# A nanobody against a YCII-related domain

The target was a YCII-related domain-containing protein from Micrococcales, possibly a single domain of it.

Target sequence: MALFAVQYTYTDDADLVATFRPEHREFLSALHAEGTLLLSGPLGGTPGGLLVLTAESDAAALAALDADPFLRESVIVDRVAREWTVVIGEVPGA

The binder was a nanobody (VHH) of 113 residues.

Starting sequence: DVQLQASGGGSVQAGGSLRLSCVASQNVESFKVLGWYRQVPGSQRERVALIIKDKLRYAGSVEGRFTISRDNAKNSIYLQMNNLKPEDSAVYYCRAIDDDSYWGQGTQVTVSS

Predicted structure:
Amino acid sequence: MALFAVQYTYTDDADLVATFRPEHREFLSALHAEGTLLLSGPLGGTPGGLLVLTAESDAAALAALDADPFLRESVIVDRVAREWTVVIGEVPGA
Amino acid sequence: DVQLQASGGGSVQAGGSLRLSCVASQNVESFKVLGWYRQVPGSQRERVALIIKDKLRYAGSVEGRFTISRDNAKNSIYLQMNNLKPEDSAVYYCRAIDDDSYWGQGTQVTVSS
Repeated sequence: MALFAVQYTYTDDADLVATFRPEHREFLSALHAEGTLLLSGPLGGTPGGLLVLTAESDAAALAALDADPFLRESVIVDRVAREWTVVIGEVPGA
Repeated sequence: DVQLQASGGGSVQAGGSLRLSCVASQNVESFKVLGWYRQVPGSQRERVALIIKDKLRYAGSVEGRFTISRDNAKNSIYLQMNNLKPEDSAVYYCRAIDDDSYWGQGTQVTVSS
């Protein structure tokens, strides 16, 4: 198991994002409660989000997120998973 | 409790048209979101079309071919599907969202080449 940073890029359709944000947060809260998702939050600037989770690989990190309602509703227009190594500081629960 | 009844599915040849209907048990004006989704076996449901307030949104694969609409007097939501392709074959579900989300039972669309 390693840490992965997953960056979401969202549609610029702010109404679509706002409409499905509750389902999205409910999904992420469940993933957090089971220990897979450690951190999640919106990014400034271009609409998007950053997620930090544990997985066996970048493919597994994305697979753990495949049920995100933001993906079904095309709020997410791109996502990238990259292995992340903490050099300074610490991630709670990691 | 809100009930949605979808109908209008069937078999057509590629290039054909179908119109799906969904009758709601309450005023469709009361919902924040109205939509149509589709699902093939073994896959997750795919968004096809939405009405959010007065704005319409479509999946890229159906844009220009499908039209979502509503008829408030009939408490109904429609999906006009033109120039159908075999890739459009799926069970189609209507959806309505207020504070809760409600799904219709689905109607099968089969497009043969």

The site was largely helical and rich in acidic residues, including target D13, D15, E23 and E73, with T19 and F20 offering surface for nonpolar packing. The starting nanobody met it through CDR2, CDR3 and framework residues Y37 and R47.

Each trial made one swap in the incumbent, the best design up to that point. Numbering runs sequentially along each chain and follows no antibody scheme. All structures and outcomes came from computation, not measurement.

## Trial 1: L50Y

With L50Y in CDR2, the binder was predicted to underperform the incumbent, and leucine stayed. Binder L50 had rested against target F20, whereas the tyrosine variant could not be placed reliably. A larger ring bearing a hydroxyl may have fitted this nonpolar contact poorly.

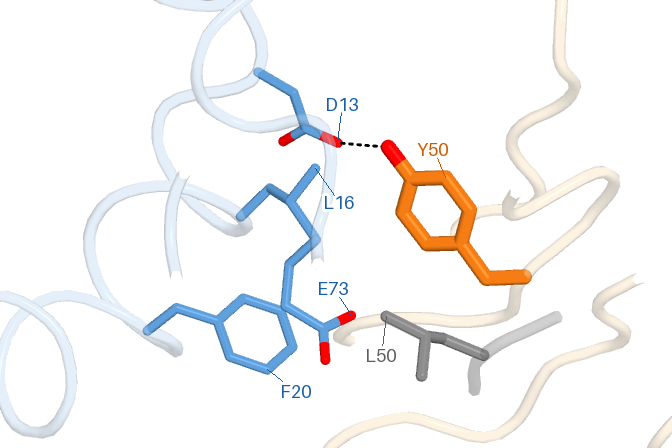
Binder swap L50Y, with the old side chain gray, the new one orange, and target D13, L16, F20 and E73 blue. Dashes in these pictures mark polar contacts in a single prediction; the discussion ignores those that don't recur across predictions.

## Trial 2: R57K

After R57K in CDR2, the modelled interface was plausibly more stable, and the variant became the incumbent. Lysine preserved arginine's salt bridges to target D13 and D15 and added packing against D13. Binder R47 also gained a backbone-to-backbone hydrogen bond with target R72. The slimmer cation perhaps settled more easily against the acidic pair.

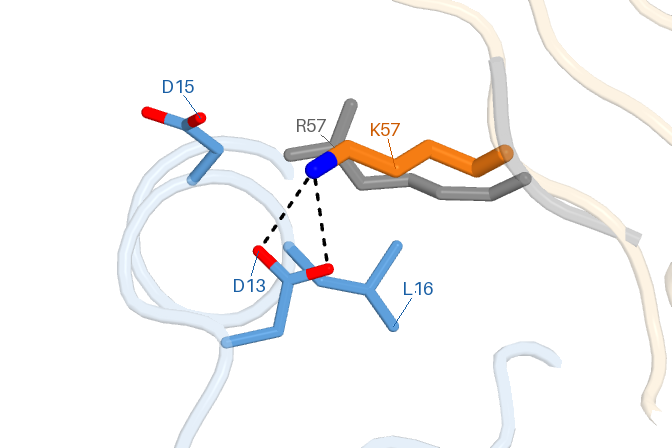
Binder swap R57K beside target D13, D15 and L16.

## Trial 3: L50P

The L50P variant lost a great deal of predicted affinity and was discarded. Leucine had lain against target F20, but proline gave no dependable binding geometry. Proline has less reach and lacks a backbone amide hydrogen, so it may have disturbed both the contact and the local fold.

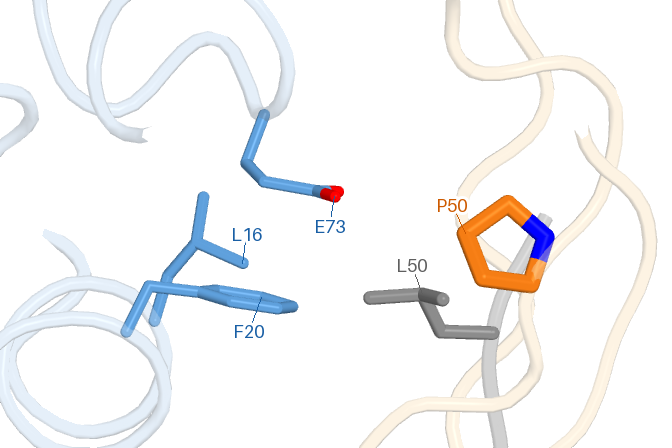
Binder swap L50P with target L16, F20 and E73.

## Trial 4: R95Q

For the CDR3 variant R95Q, computed affinity fell far below the incumbent's, so arginine remained. Binder R95 had formed salt bridges with target E23 and E73, although it lay near the like charge of target R72. Neutral glutamine would remove attraction and repulsion together, but without a trustworthy pose the cause of the drop remained unresolved.

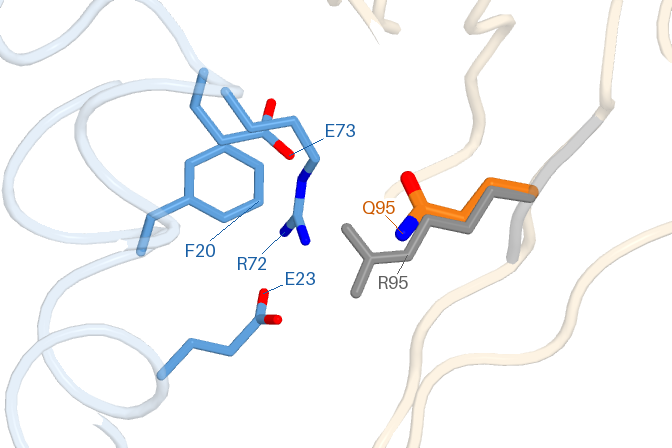
Binder swap R95Q laid onto the earlier design's pose, with target F20, E23, R72 and E73.

## Trial 5: I52R

Once the binder acquired I52R in CDR2, the complex was expected to be much less stable, and the swap was rejected. Isoleucine had packed against target T19, while the arginine variant found no convincing placement. Despite the acidic surroundings, this position seemed to suit a compact hydrophobic group.

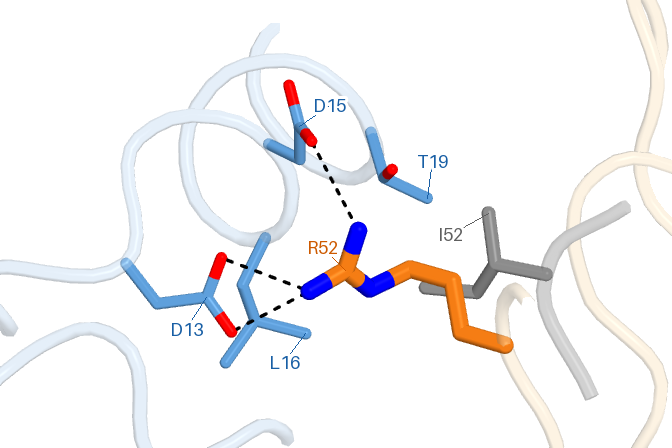
Binder swap I52R near target D13, D15, L16 and T19.

## Trial 6: L50R

L50R hurt predicted binding and was not kept. Arginine exchanged leucine's contact with target F20 for a salt bridge to target E73 and a hydrogen bond to that residue's backbone. Binder Q44 reached target A67, binder R47 rearranged its bonds with target R72 and E73, and binder I52 left target T19. The new contacts apparently did not repay the lost nonpolar packing.

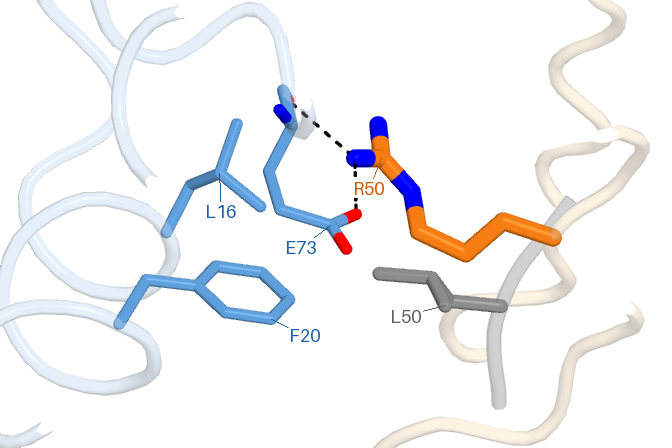
Binder swap L50R with target L16, F20 and E73.

## Trial 7: K57H

With K57H, the binder was predicted to perform much like the incumbent, which stood. Lysine's packing against target D13 and salt bridges to D13 and D15 gave way to a hydrogen bond with D13, while binder I97 picked up contact with target F20. These gains may have offset the losses, suggesting that a full positive charge was dispensable here.

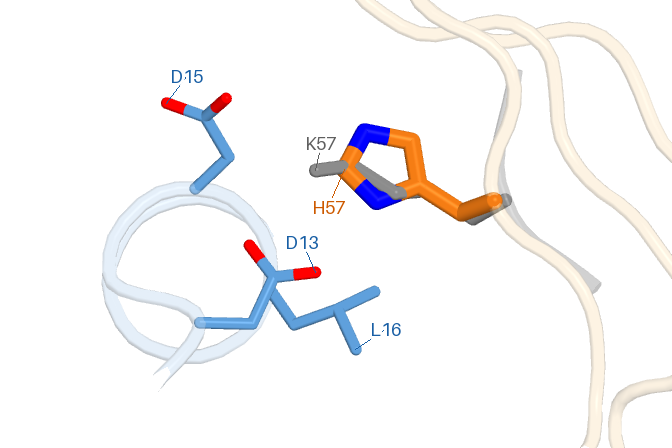
Binder swap K57H beside target D13, D15 and L16.

## Trial 8: K55N

The modelled interface after K55N in CDR2 was plausibly as stable as before, and lysine was retained. Binder K55 had made a salt bridge with target D15, which asparagine only grazed. The bridge probably contributed little net energy, as often happens when water competes for the charges.

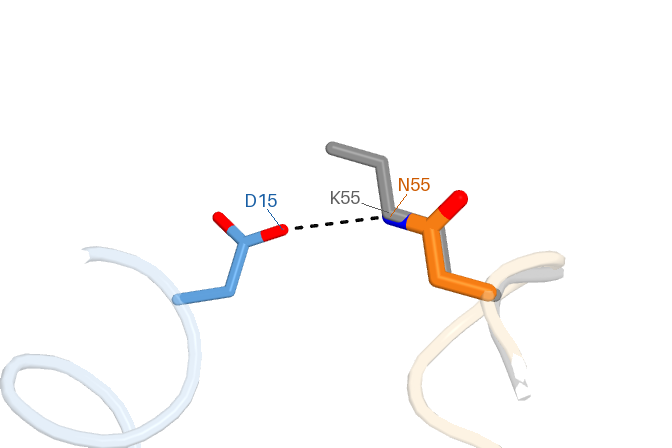
Binder swap K55N and target D15.

## Trial 9: K55L

The K55L variant suffered a large loss of computed affinity and was dropped. Lysine had paired with target D15, whereas leucine left the binding arrangement uncertain. Since asparagine had been tolerated, charge loss alone could not explain this. A hydrophobic side chain was perhaps unsuited to the polar setting.

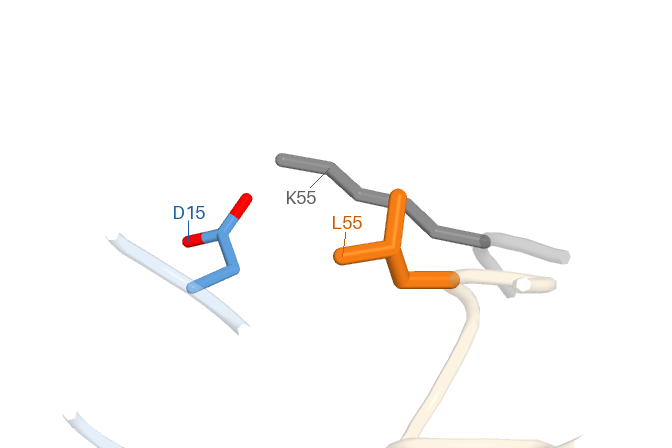
Binder swap K55L and target D15.

## Trial 10: V33A

For the CDR1 variant V33A, predicted affinity rose, making it the incumbent. Valine and alanine alike only brushed target T19, so the effect was probably indirect. Binder I52 shifted from target T19 to D15 and L16, and binder K57 stopped packing against target D13. Binder R47 gained a salt bridge with target E73 while losing its backbone bond to R72. The smaller residue may have let its neighbours resettle.

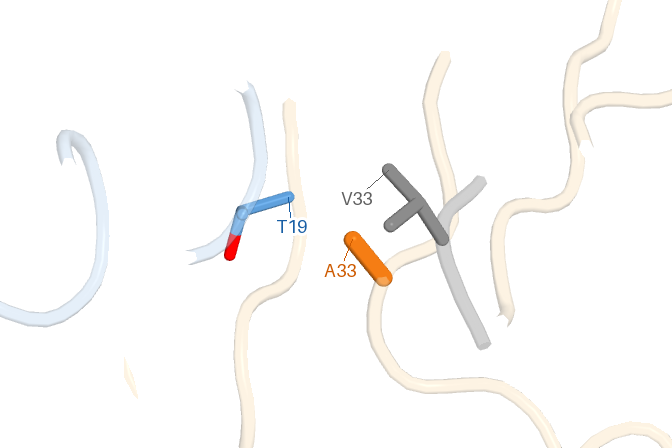
Binder swap V33A and target T19.

## Trial 11: I97V

With I97V added in CDR3, the complex was expected to be more stable, and the swap was carried forward. Isoleucine had touched target T19 and F20. Valine kept only F20, while binder I52 regained T19. Trimming one carbon possibly let these branched side chains share the helix surface more comfortably.

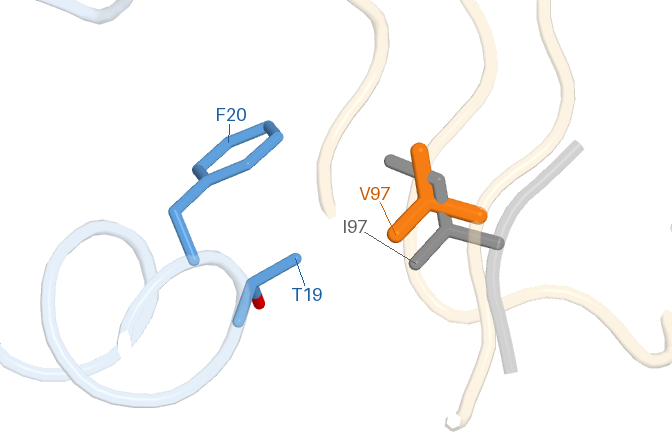
Binder swap I97V with target T19 and F20.

## Trial 12: I52R

I52R, tried again on the newer incumbent, severely hurt predicted binding and was set aside. Binder I52 by then spanned target D15, L16 and T19, and arginine again gave no credible pose. Any attraction to D15 presumably could not compensate for putting a long, charged group into this packing.

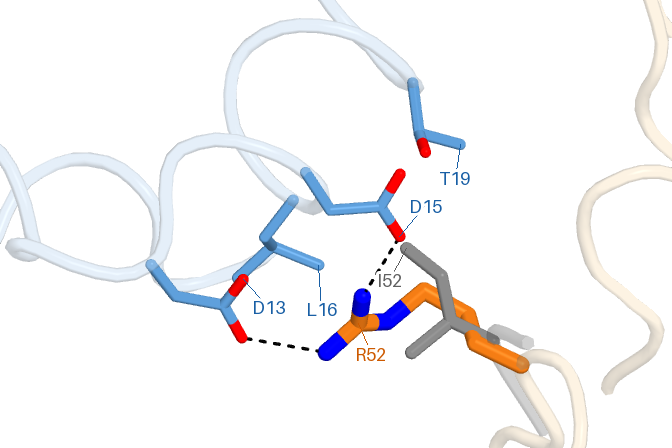
Binder swap I52R with target D13, D15, L16 and T19.

## Trial 13: K55G

Carrying K55G, the binder was computed to underperform the incumbent, so lysine stayed. In this background binder K55 formed salt bridges with target D13 and D15, while glycine held no lasting contact. Given asparagine's earlier tolerance, added loop flexibility or the absence of a polar side chain may have mattered alongside charge.

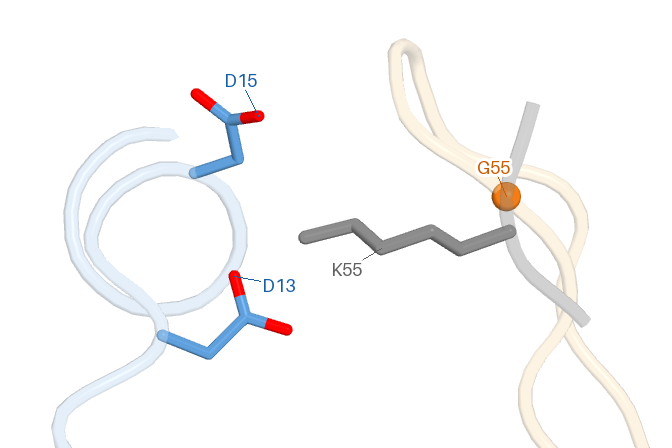
Binder swap K55G beside target D13 and D15.

## Trial 14: L50Y

When L50Y was repeated, the modelled interface was plausibly far less stable, and the incumbent held. Leucine still lay against target F20, and the tyrosine variant again lacked a reliable placement. The intervening swaps had apparently made no room for the ring.

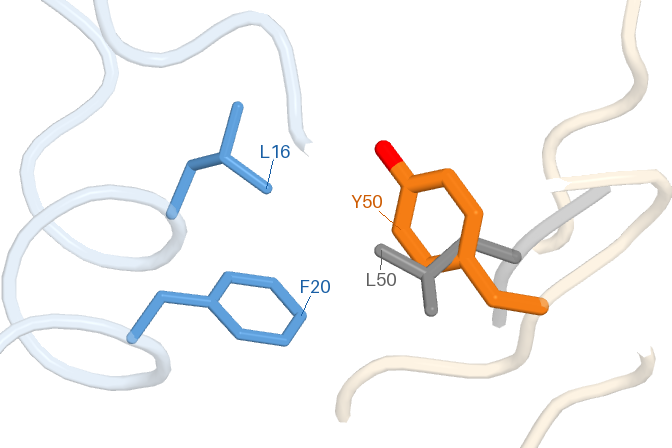
Binder swap L50Y with target L16 and F20.

## Trial 15: L50R

The L50R variant of this incumbent lost predicted affinity heavily and was rejected. Arginine had earlier traded target F20 for E73, but this time no well-defined complex emerged. Together with tyrosine and proline, it suggested that F20 favored an aliphatic partner of about leucine's size.

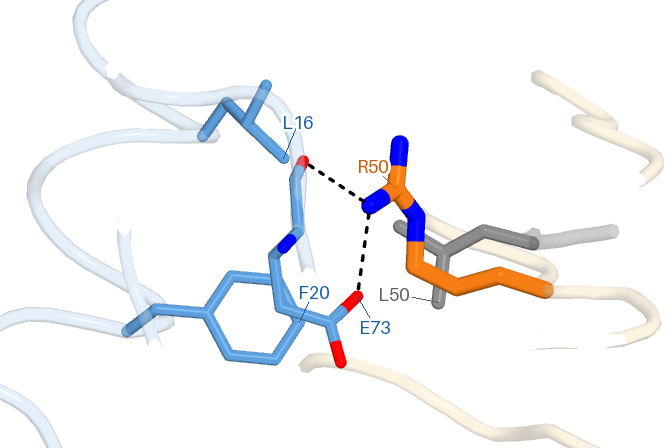
Binder swap L50R near target L16, F20 and E73.

## Trial 16: R95N

For the R95N variant, computed affinity rose, and it became the incumbent. Asparagine made no persistent target contact, giving up the salt bridges to target E23 and E73 but also the like charge beside R72. Binder S101 now hydrogen-bonded to target E23, binder W103 packed against target R72, and binder V97 reached target T19.

Relief of repulsion could not be the whole explanation, because equally neutral glutamine had fared badly. Asparagine's shorter chain, or the V33A and I97V swaps adopted in between, may have allowed the new contacts.

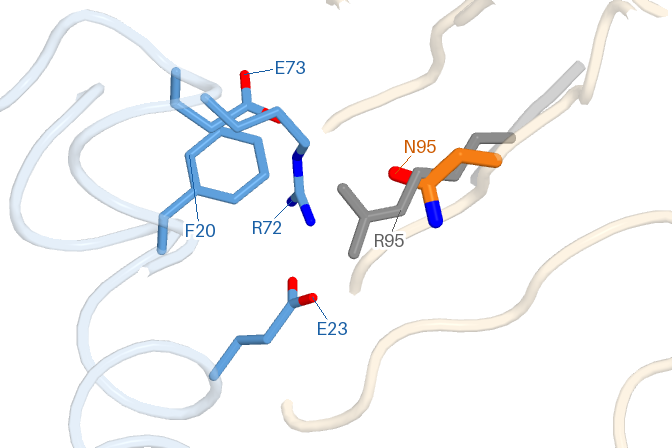
Binder swap R95N with target F20, E23, R72 and E73.

## Trial 17: K53E

Once the binder acquired K53E in CDR2, the complex was expected to be less stable, and lysine was kept. Binder K53 had leaned on target D15, whereas glutamate found no consistent partner. Lost packing and repulsion from the aspartate were both likely contributors.

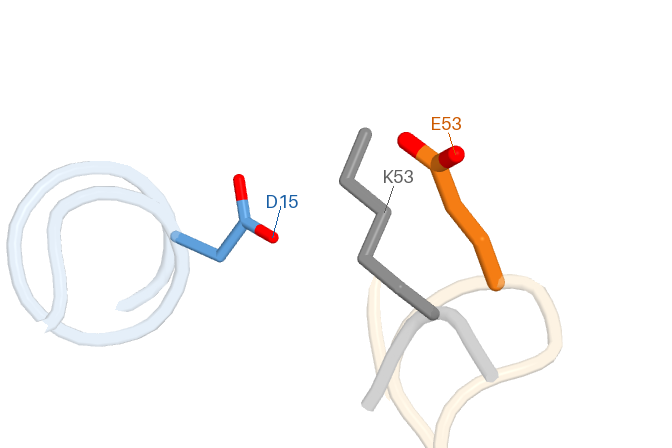
Binder swap K53E and target D15.

## The resulting design

The best design came from trial 16 and carried V33A, R57K, R95N and I97V. It was predicted to bind far better than the starting nanobody, and its interface was modelled with confidence.

Final sequence: DVQLQASGGGSVQAGGSLRLSCVASQNVESFKALGWYRQVPGSQRERVALIIKDKLKYAGSVEGRFTISRDNAKNSIYLQMNNLKPEDSAVYYCNAVDDDSYWGQGTQVTVSS

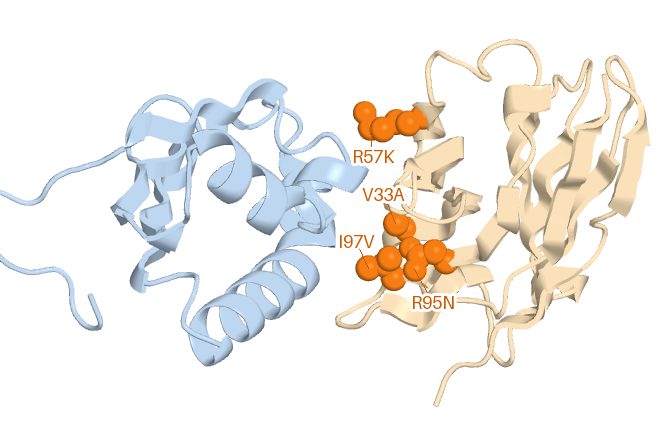
The whole final complex, with the target pale blue, the binder pale orange and side chains that differ from the start as orange spheres.

## What the target wanted from a binder

The predictions favored an aliphatic core of moderate size: binder L50 against target F20, I52 across target D15, L16 and T19, and V97 against target T19 and F20. Binder framework residues completed the interface, with Y37 and R47 at target E73, Y37 and W103 at target R72, and Q44 at target D66 and A67, although no swap tested them.

Near target D13 and D15, the predictions favored positive or neutral polar side chains. Lysine served at binder positions 53, 55 and 57, with asparagine about as good at 55 and histidine at 57. Smaller residues were preferred at 33, 95 and 97, apparently because they let neighbours engage, as binder S101 did with target E23. At 95, that preference held for asparagine but not, in an earlier background, for glutamine.

The predictions disfavored tyrosine, proline or arginine at binder position 50, arginine at 52, glutamate at 53, and leucine or glycine at 55. Even on this acidic site, positive charge was a poor exchange for hydrophobic packing.